The target is a core-binding (CB) domain-containing protein from Pseudomonadota.

Target sequence: MTKQRLLDQVRDRIRTLHYSIRTEQAYVGWIKRFILYNNKKHPKDMGKLEIEAFLTHLAVKRNVSAGTQNQALNSILFLYRQVLNKGGRGVRSP

Starting minibinder: SPLDNDEEFADGEDDEGSEFAGLSTKEAVDVFFEEFYDDAAAGDPKMRDPAIRRRLKRLVRALRRELKAASPAERNEYEDMYVGMKAMWLRAR

The two are predicted to dock like this:
């Protein structure tokens, strides 16, 4: 059985929750940037440190506003809470 | 700078416009990322397939050109894309 790609899982979950196409595009966009930034690991193997490093990168190197940083964080938390960590399987502290 | 000593990704003999079938560089990168990011993250041996590596190298070259030509407003986005895609290519070597 071929496992569905992670970003397709994200899209399916967003659509199941009846979020708008605008929300889907924003969440997927931020999740892509997060994965690309941490391209040495699959998101299931990342945690708090990788999330904090990405947000720090946005704030310090890319001068992204606090509101935009919160948007990025919410999108990444959606990935972990709604797609990767359903029913207790999740990102654990190392 | 991410451009320093990057001779392997300097402009080659490839025609940048025809390589992407009418897609912009960003669109072509997005298509590739969507298809292969999961395999790349998993260390899947398919990332060493010569055809896939050639396609990725062309994208890295195109991103390098865009980064060199980028206005200050767009430079940050192209830099993130270039650095990330280059790392993907180097890891699969």
């Amino acid at each position: 059985m071929t496992k569905q790609r992670l970003l397709d899982q994200v899209r399916d979950r967003i659509r199941t929750l009846h979020y708008s196409i605008r929300t889907e595009q924003a969440y997927v966009g931020w999740i892509k940037r997060f994965i690309l930034y941490n391209n040495k690991k699959h998101p299931k193997d990342m945690g708090k440190l990788e999330i904090e490093a990405f947000l720090t990168h946005l704030a310090v190197k890319r001068n992204v506003s606090a509101g935009t940083q919160n948007q990025a964080l919410n999108s990444i938390l959606f990935l972990y809470r709604q797609v990767l960590n359903k029913g207790g399987r999740g990102v654990r502290s190392p | 700078s991410p451009l320093d000593n990057d001779e392997e990704f300097a402009d080659g003999e490839d025609d940048e416009g025809s390589e992407f079938a009418g897609l912009s560089t960003k669109e072509a990168v997005d298509v590739f990322f969507e298809e292969f990011y999961d395999d790349a993250a998993a260390g899947d041996p398919k990332m060493r397939d010569p055809a896939i590596r050639r396609r990725l190298k062309r994208l890295v070259r195109a991103l390098r050109r865009e980064l060199k030509a980028a206005s200050p407003a767009e430079r940050n986005e192209y830099e993130d894309m270039y650095v990330g895609m280059k790392a993907m290519w180097l890891r699969a070597r």

All structures and binding outcomes here are computational predictions, and none comes from an experiment.

Trial 1 makes the mutation Y37G in the binder's first helix. The tyrosine rests against target L6, L7 and I35 and hydrogen bonds to the backbone of both leucines. For the Y37G variant, predicted binding deteriorates sharply, and no reliable complex emerges. Glycine gives up both the ring and the hydroxyl and tends to loosen a helix, any of which could contribute. The starting design is kept.

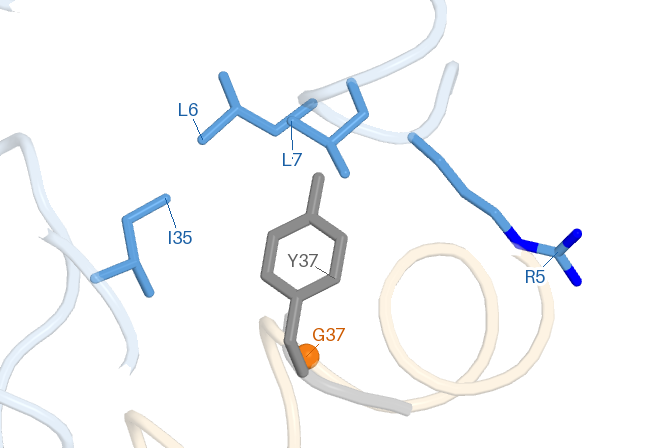
Y37G near target R5, L6, L7 and I35, with the old side chain in gray, the new one in orange and target residues in blue. These views use one predicted model apiece and draw its polar contacts as dashes; the text follows the consensus of the predictions, so the two can differ.

Trial 2 tests E34S/R91I. E34, in helix 1, forms salt bridges with target R11 and K32, while R91, in helix 3, lies against target N39 and hydrogen bonds to it. For modelled binding, the pair is very harmful. The binder has no dependable placement on the target. Both replacements are shorter and uncharged, but their effects cannot be separated, and neither is kept.

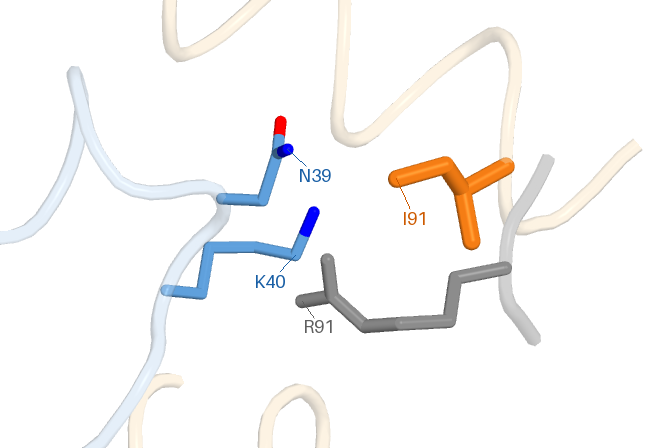
R91I beside target N39 and K40.

Trial 3 combines A87G/R91K in helix 3. A87 only grazes target N39, the hydrogen-bonding partner of R91. Computationally, this binder compares favorably with the starting design and becomes the best design so far. K91 lies along target K40 and bonds to its backbone, G87 still just brushes N39, and binder M85 gains contact with target L36. The flexible lysine may suit this target loop, though the glycine could also play a part.

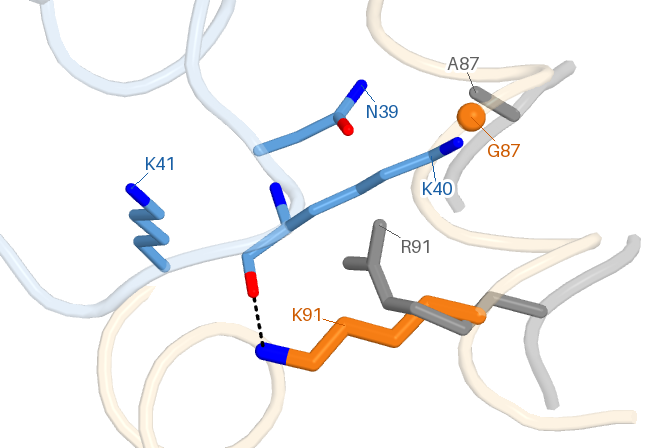
A87G/R91K with target N39, K40 and K41.

Trial 4 introduces Y37F/A42S in helix 1. Y37 contacts target L6, L7 and I35, with hydrogen bonds to the leucines' backbone, and A42 scarcely reaches target H42. For this variant, binding is expected to weaken, so it is set aside. F37 touches target L6, I35 and P43 but makes no hydrogen bonds, and S42 has no lasting contact. The missing hydroxyl is a plausible cause, although the serine is not tested alone.

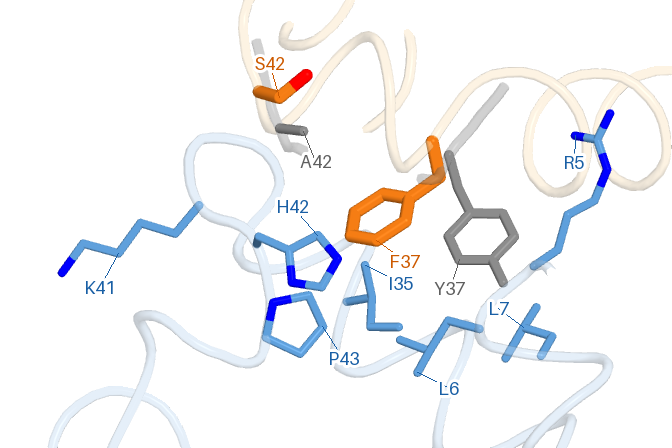
Y37F/A42S among target L6, L7, I35, H42 and P43.

Trial 5 lengthens an acidic side chain in helix 1 with D38E. The aspartate hydrogen bonds to target H42. For predicted binding, D38E is beneficial, and it is carried forward. The glutamate keeps that bond, settles against target L6 and H42, and adds a hydrogen bond to the L6 backbone. Since the charge is unchanged, the gain probably comes from the reach and surface of the extra methylene group.

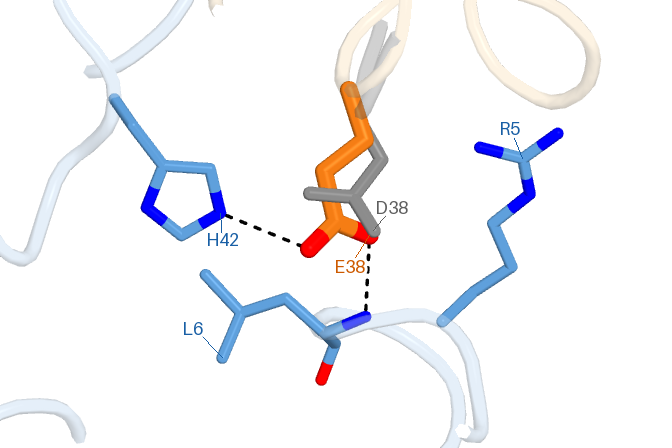
D38E with target R5, L6 and H42.

Trial 6 adds two tyrosines, A41Y/K46Y. A41, in helix 1, sits against target H42, while K46 lies in a loop with no persistent target contact. Computationally, this binder fares far worse than the best design so far. Y41 touches target K41 and H42 and bonds to the histidine, and binder E38 pairs with target R5, but binder K91 loses its bond to the target K40 backbone. A large ring may fit poorly here despite its added contacts, though the loop mutation could share the blame.

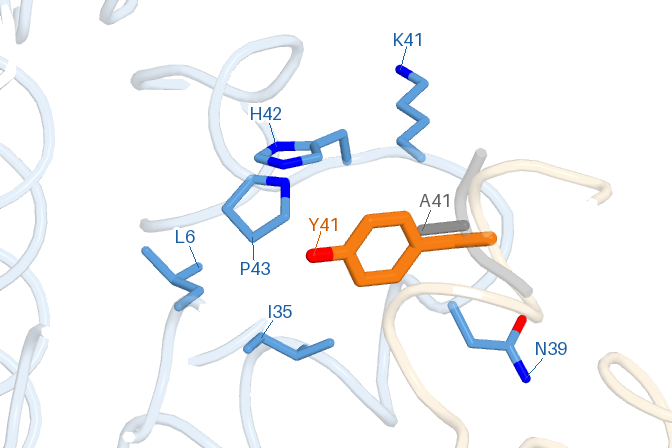
A41Y near target N39, K41, H42 and P43.

Trial 7 changes neighbors in helix 1 with F33M/E34L. F33 nestles against target K32, I35 and L36, and E34 pairs with target R11 and K32. For this variant, computed binding falls steeply. No trustworthy arrangement of the complex is found, so new contacts are unknown. Flexible methionine may be a poor substitute for a flat ring on this largely nonpolar patch, but the accompanying leucine prevents a firm conclusion.

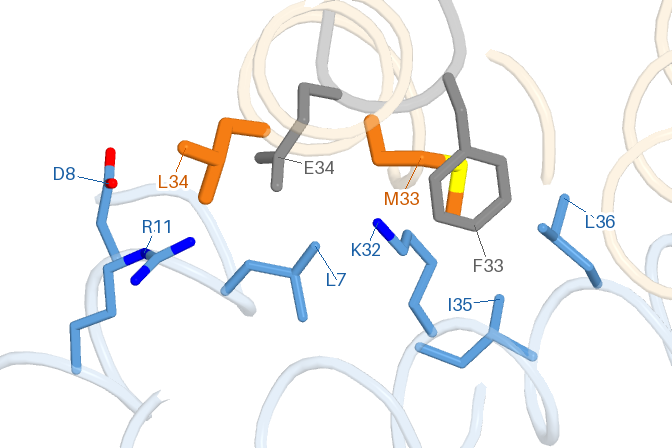
F33M/E34L with target L7, R11, K32, I35 and L36.

Trial 8 makes F33N alone, replacing the ring that covers target K32, I35 and L36 with a small amide. For predicted binding, the mutation is severely harmful. Again the binder cannot be placed with confidence. This time the loss belongs to position 33, probably because polar asparagine cannot bury the target's hydrophobic side chains as phenylalanine does.

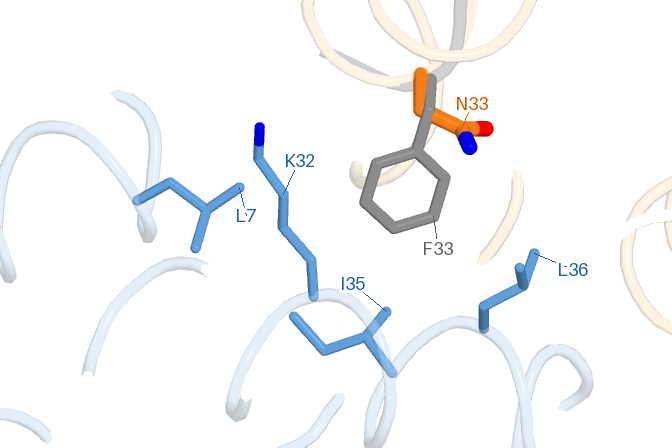
F33N laid onto the earlier design's pose, with target L7, K32, I35 and L36.

Trial 9 tests E34F/Y37A, replacing the partner of target R11 and K32 along with the tyrosine that lies on target L6, L7 and I35. Computationally, this binder compares very unfavorably with the best design so far. Its bound position is too uncertain to read contacts from. The result resembles Y37G, so losing the ring at 37 may be explanation enough, and it says little about E34F.

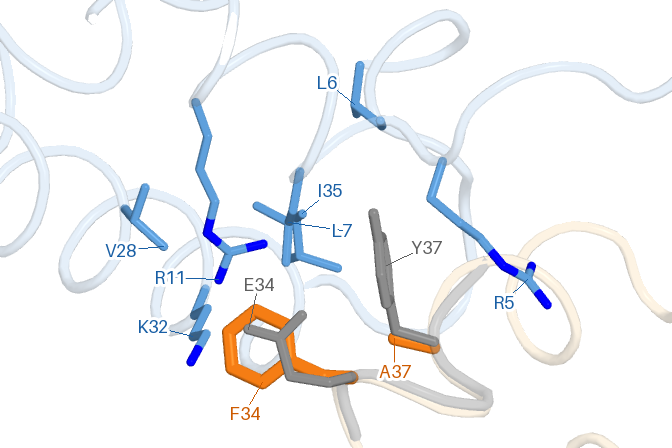
E34F/Y37A superimposed on the earlier design's pose, near target L6, L7, R11, K32 and I35.

Trial 10 makes D30M in helix 1, where the aspartate forms a salt bridge with target K32. For the D30M variant, binding is predicted to deteriorate greatly. Methionine still touches the lysine but cannot pair with its charge. Binder E34 gains contact with target L7, while binder Y37 loses its hold on target L6 and its bond to the L7 backbone. The salt bridge may therefore help position the whole helix.

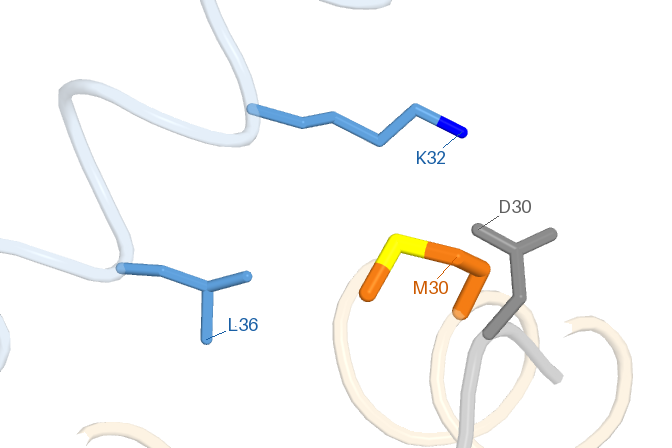
D30M beside target K32 and L36.

Trial 11 tests E66K/G87A, reversing a charge in helix 2 and restoring the original alanine in helix 3. E66 has no stable target contact, and G87 only skims target N39. For modelled binding, the pair is beneficial, giving a new best design so far.

Neither position gains a contact, but helix 1 engages differently. Binder F32 now meets target L36, and binder F33 reaches target L7. Binder E34 gives up its salt bridges to target R11 and K32, and binder K26 comes near the like-charged K32. Alanine may steady its helix, and the added nonpolar contact may outweigh the lost charge pairs, but contacts at the mutated sites do not explain the gain.

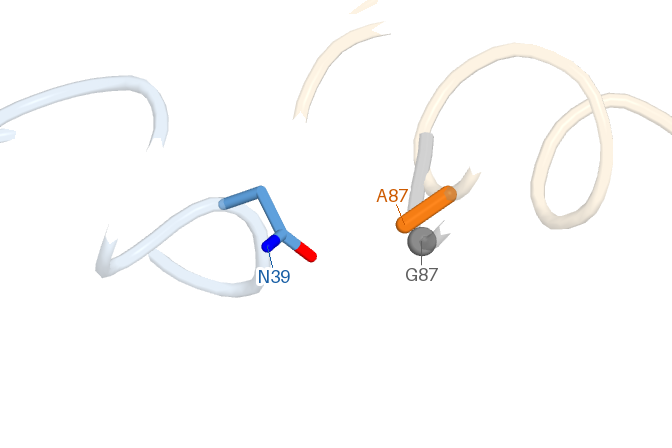
G87A next to target N39.

Trial 12 introduces V29F/E79R. V29, in helix 1, lightly brushes target K32 and L36, while E79, in helix 3, forms a salt bridge with target R62. Computationally, this binder falls far behind the best design so far. F29 rests on target L36, but R79 puts a positive charge beside R62. Binder N76 and E77 also lose hydrogen bonds to target R33. Repulsion is a likely contributor, although it is not isolated from V29F.

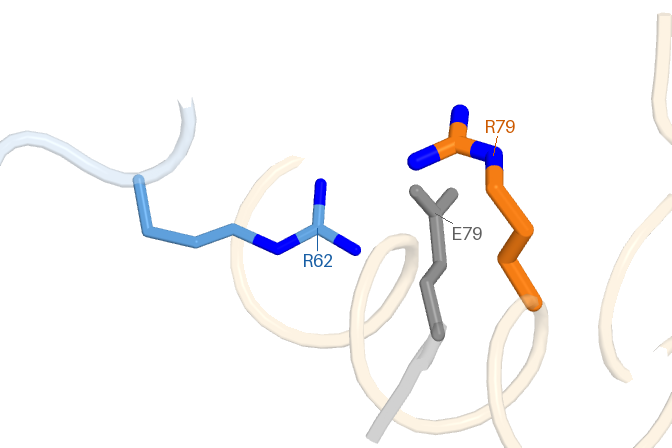
E79R next to target R62.

Trial 13 shortens two side chains with E38A/E77D. E38 now lies against target R5 and bonds to the target L6 backbone, while E77, in helix 3, bonds through its own backbone to target R33. For this variant, expected binding drops sharply. A38 hardly reaches target H42, and D77 forms a salt bridge with R33. The binder shifts, taking its F32 off target L36 and its F33 off target L7. Loss of reach at 38 would fit trial 5, though either mutation could drive the shift.

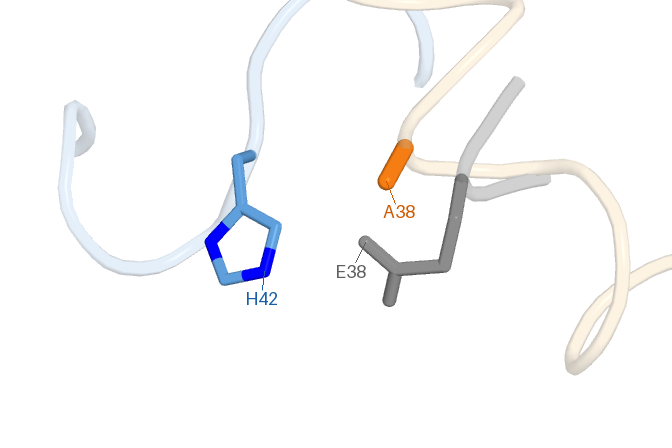
E38A near target H42, with the old binder laid onto the new pose.

Trial 14 makes M81I in helix 3, where methionine presses against target K32, R33 and L36. For predicted binding, the mutation is essentially inconsequential, and methionine stays. Isoleucine retains contact with R33 and L36, although binder D80 loses its salt bridge to R33. A branched hydrophobic side chain apparently covers enough of this surface.

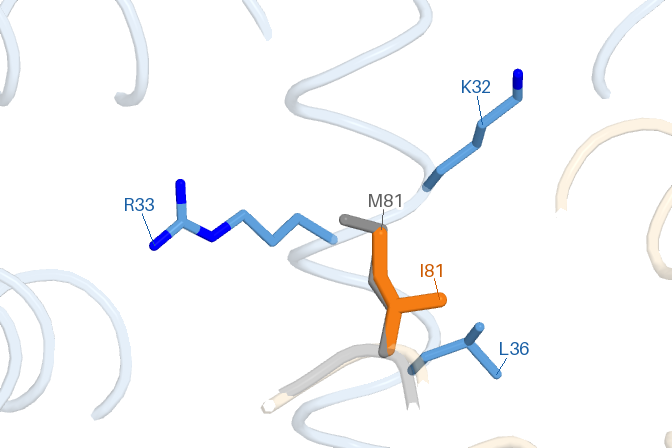
M81I with target K32, R33 and L36.

Trial 15 tests F32W/E38F in helix 1. F32 contacts target L36, and E38 touches target R5 while bonding to the target L6 backbone. Computationally, this binder binds less well than the best design so far. W32 only grazes L36, and F38 spreads over target R5, L6 and L7 without the hydrogen bond. The added nonpolar contact seems not to repay what is lost at one or both positions.

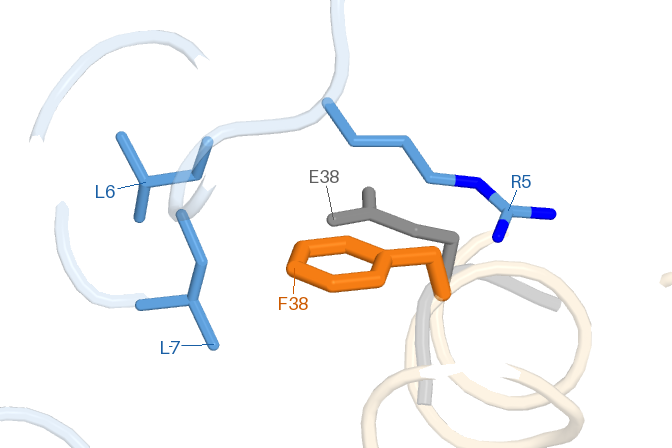
E38F beside target R5, L6 and L7.

Trial 16 makes E34D. At this stage E34 hydrogen bonds to target R5 through its own backbone. For the E34D variant, modelled binding deteriorates greatly. The aspartate forms salt bridges with target R11 and K32, but binder F32 leaves target L36 and binder N76 loses its bond to target R33. The shorter acid may draw the binder out of a better overall fit, and aspartate is also less suited to helices.

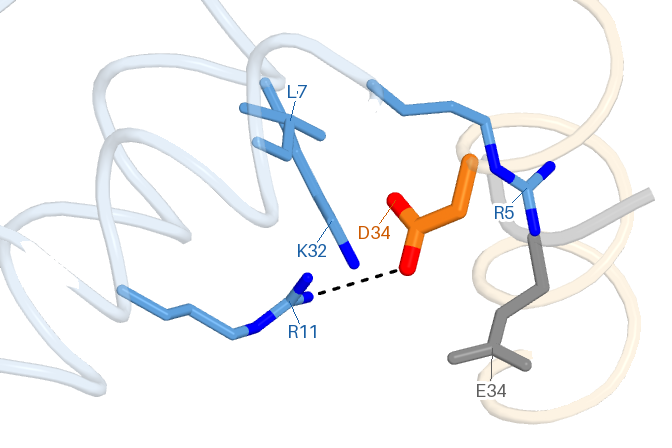
E34D among target R5, L7, R11 and K32.

Trial 17 tests E34F alone, starting from the same backbone bond to target R5. For computed binding, the mutation makes little difference, and glutamate is retained. F34 keeps the bond and lays its ring against R5. This design therefore seems not to need a charge at 34. That supports Y37A as the main problem in trial 9, although that trial began from a different design.

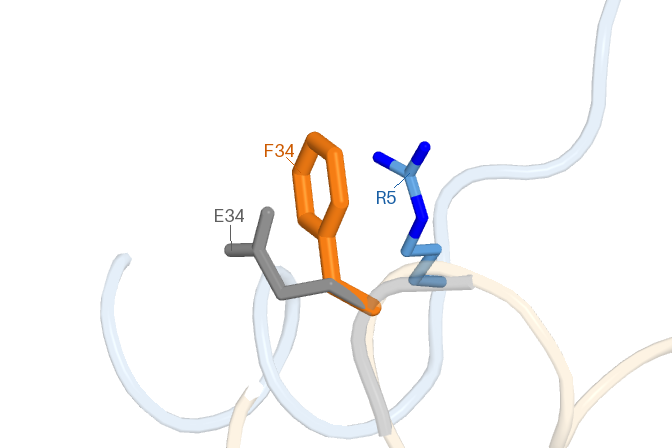
E34F next to target R5.

Trial 18 combines T25S/R65K, in helices 1 and 2. Neither original residue maintains contact with the target. Computationally, this binder is comparable to the best design so far, which stays in place. The new residues make no lasting contacts either, so these conservative exchanges probably leave the interface undisturbed.

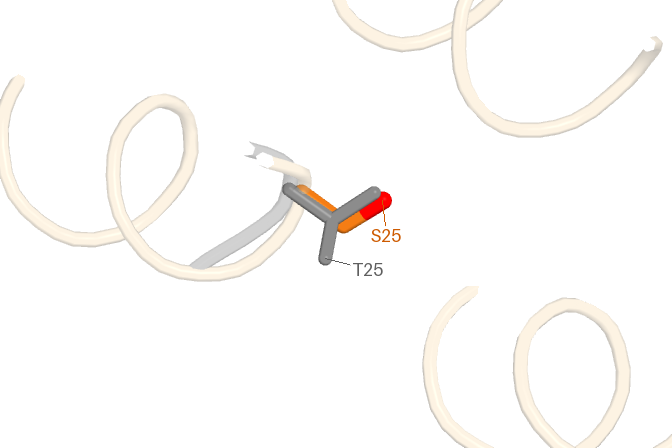
T25S, with no target residue close enough to be drawn.

Trial 19 introduces N76H/K91M in helix 3. N76 lies against target R62, hydrogen bonds to its side chain and backbone, and uses its own backbone to bond to target R33. K91 by now only brushes target K40. For this variant, binding is predicted to weaken severely. H76 touches R62 without those bonds, M91 skims target N39 and K40, and binder F32 and F33 lose contact with target L36 and L7, respectively. Losing the asparagine's bonds is a plausible cause, but K91M may contribute.

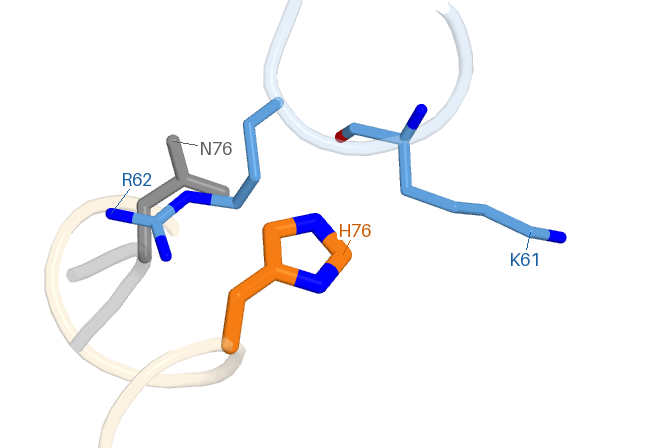
N76H beside target K61 and R62.

The best design overall comes from trial 11 and differs from the start by D38E/E66K/R91K. It is predicted to bind far better than the starting design, with a confidently modelled interface.

Final sequence: SPLDNDEEFADGEDDEGSEFAGLSTKEAVDVFFEEFYEDAAAGDPKMRDPAIRRRLKRLVRALRRKLKAASPAERNEYEDMYVGMKAMWLKAR

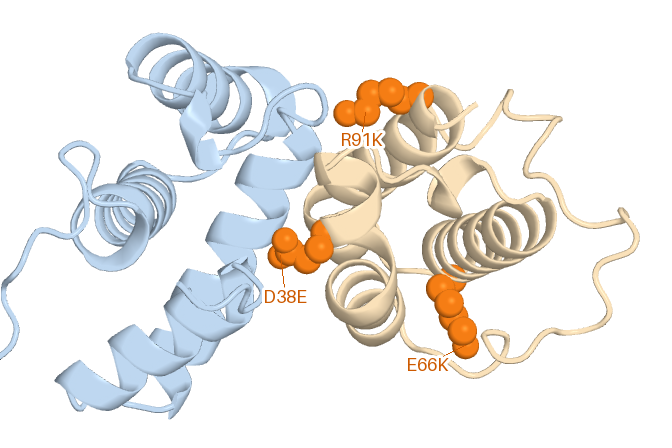
The final complex, with the target in pale blue, the binder in pale orange and the side chains of D38E/E66K/R91K as orange spheres.

Against this target, the predictions favor a hydrophobic center flanked by well-placed polar groups. On binder helix 1, aromatic F32, F33 and Y37 cover target L7, I35 and L36, with single mutations supporting the importance of 33 and 37. Position 30 favors an acid that pairs with target K32, and position 38 favors glutamate, long enough to reach the target L6 backbone. On helix 3, M81 and M85 extend the nonpolar surface, and isoleucine serves about equally at 81. Binder N76, E79 and D80 offer an amide and two acids to target R62, with further bonds to target R33 and H57, though none is tested alone. The lysines at 66 and 91 each arrive with another mutation, so their own value remains uncertain.

The predictions argue against small replacements for the rings at 33 and 37, against losing the acid at 30, and against aspartate at 34. Paired mutations also caution against bulk at 41, histidine at 76 and a positive charge at 79. A new salt bridge is no guarantee of better predicted binding, especially when hydrophobic contacts and hydrogen bonds elsewhere are lost as it forms.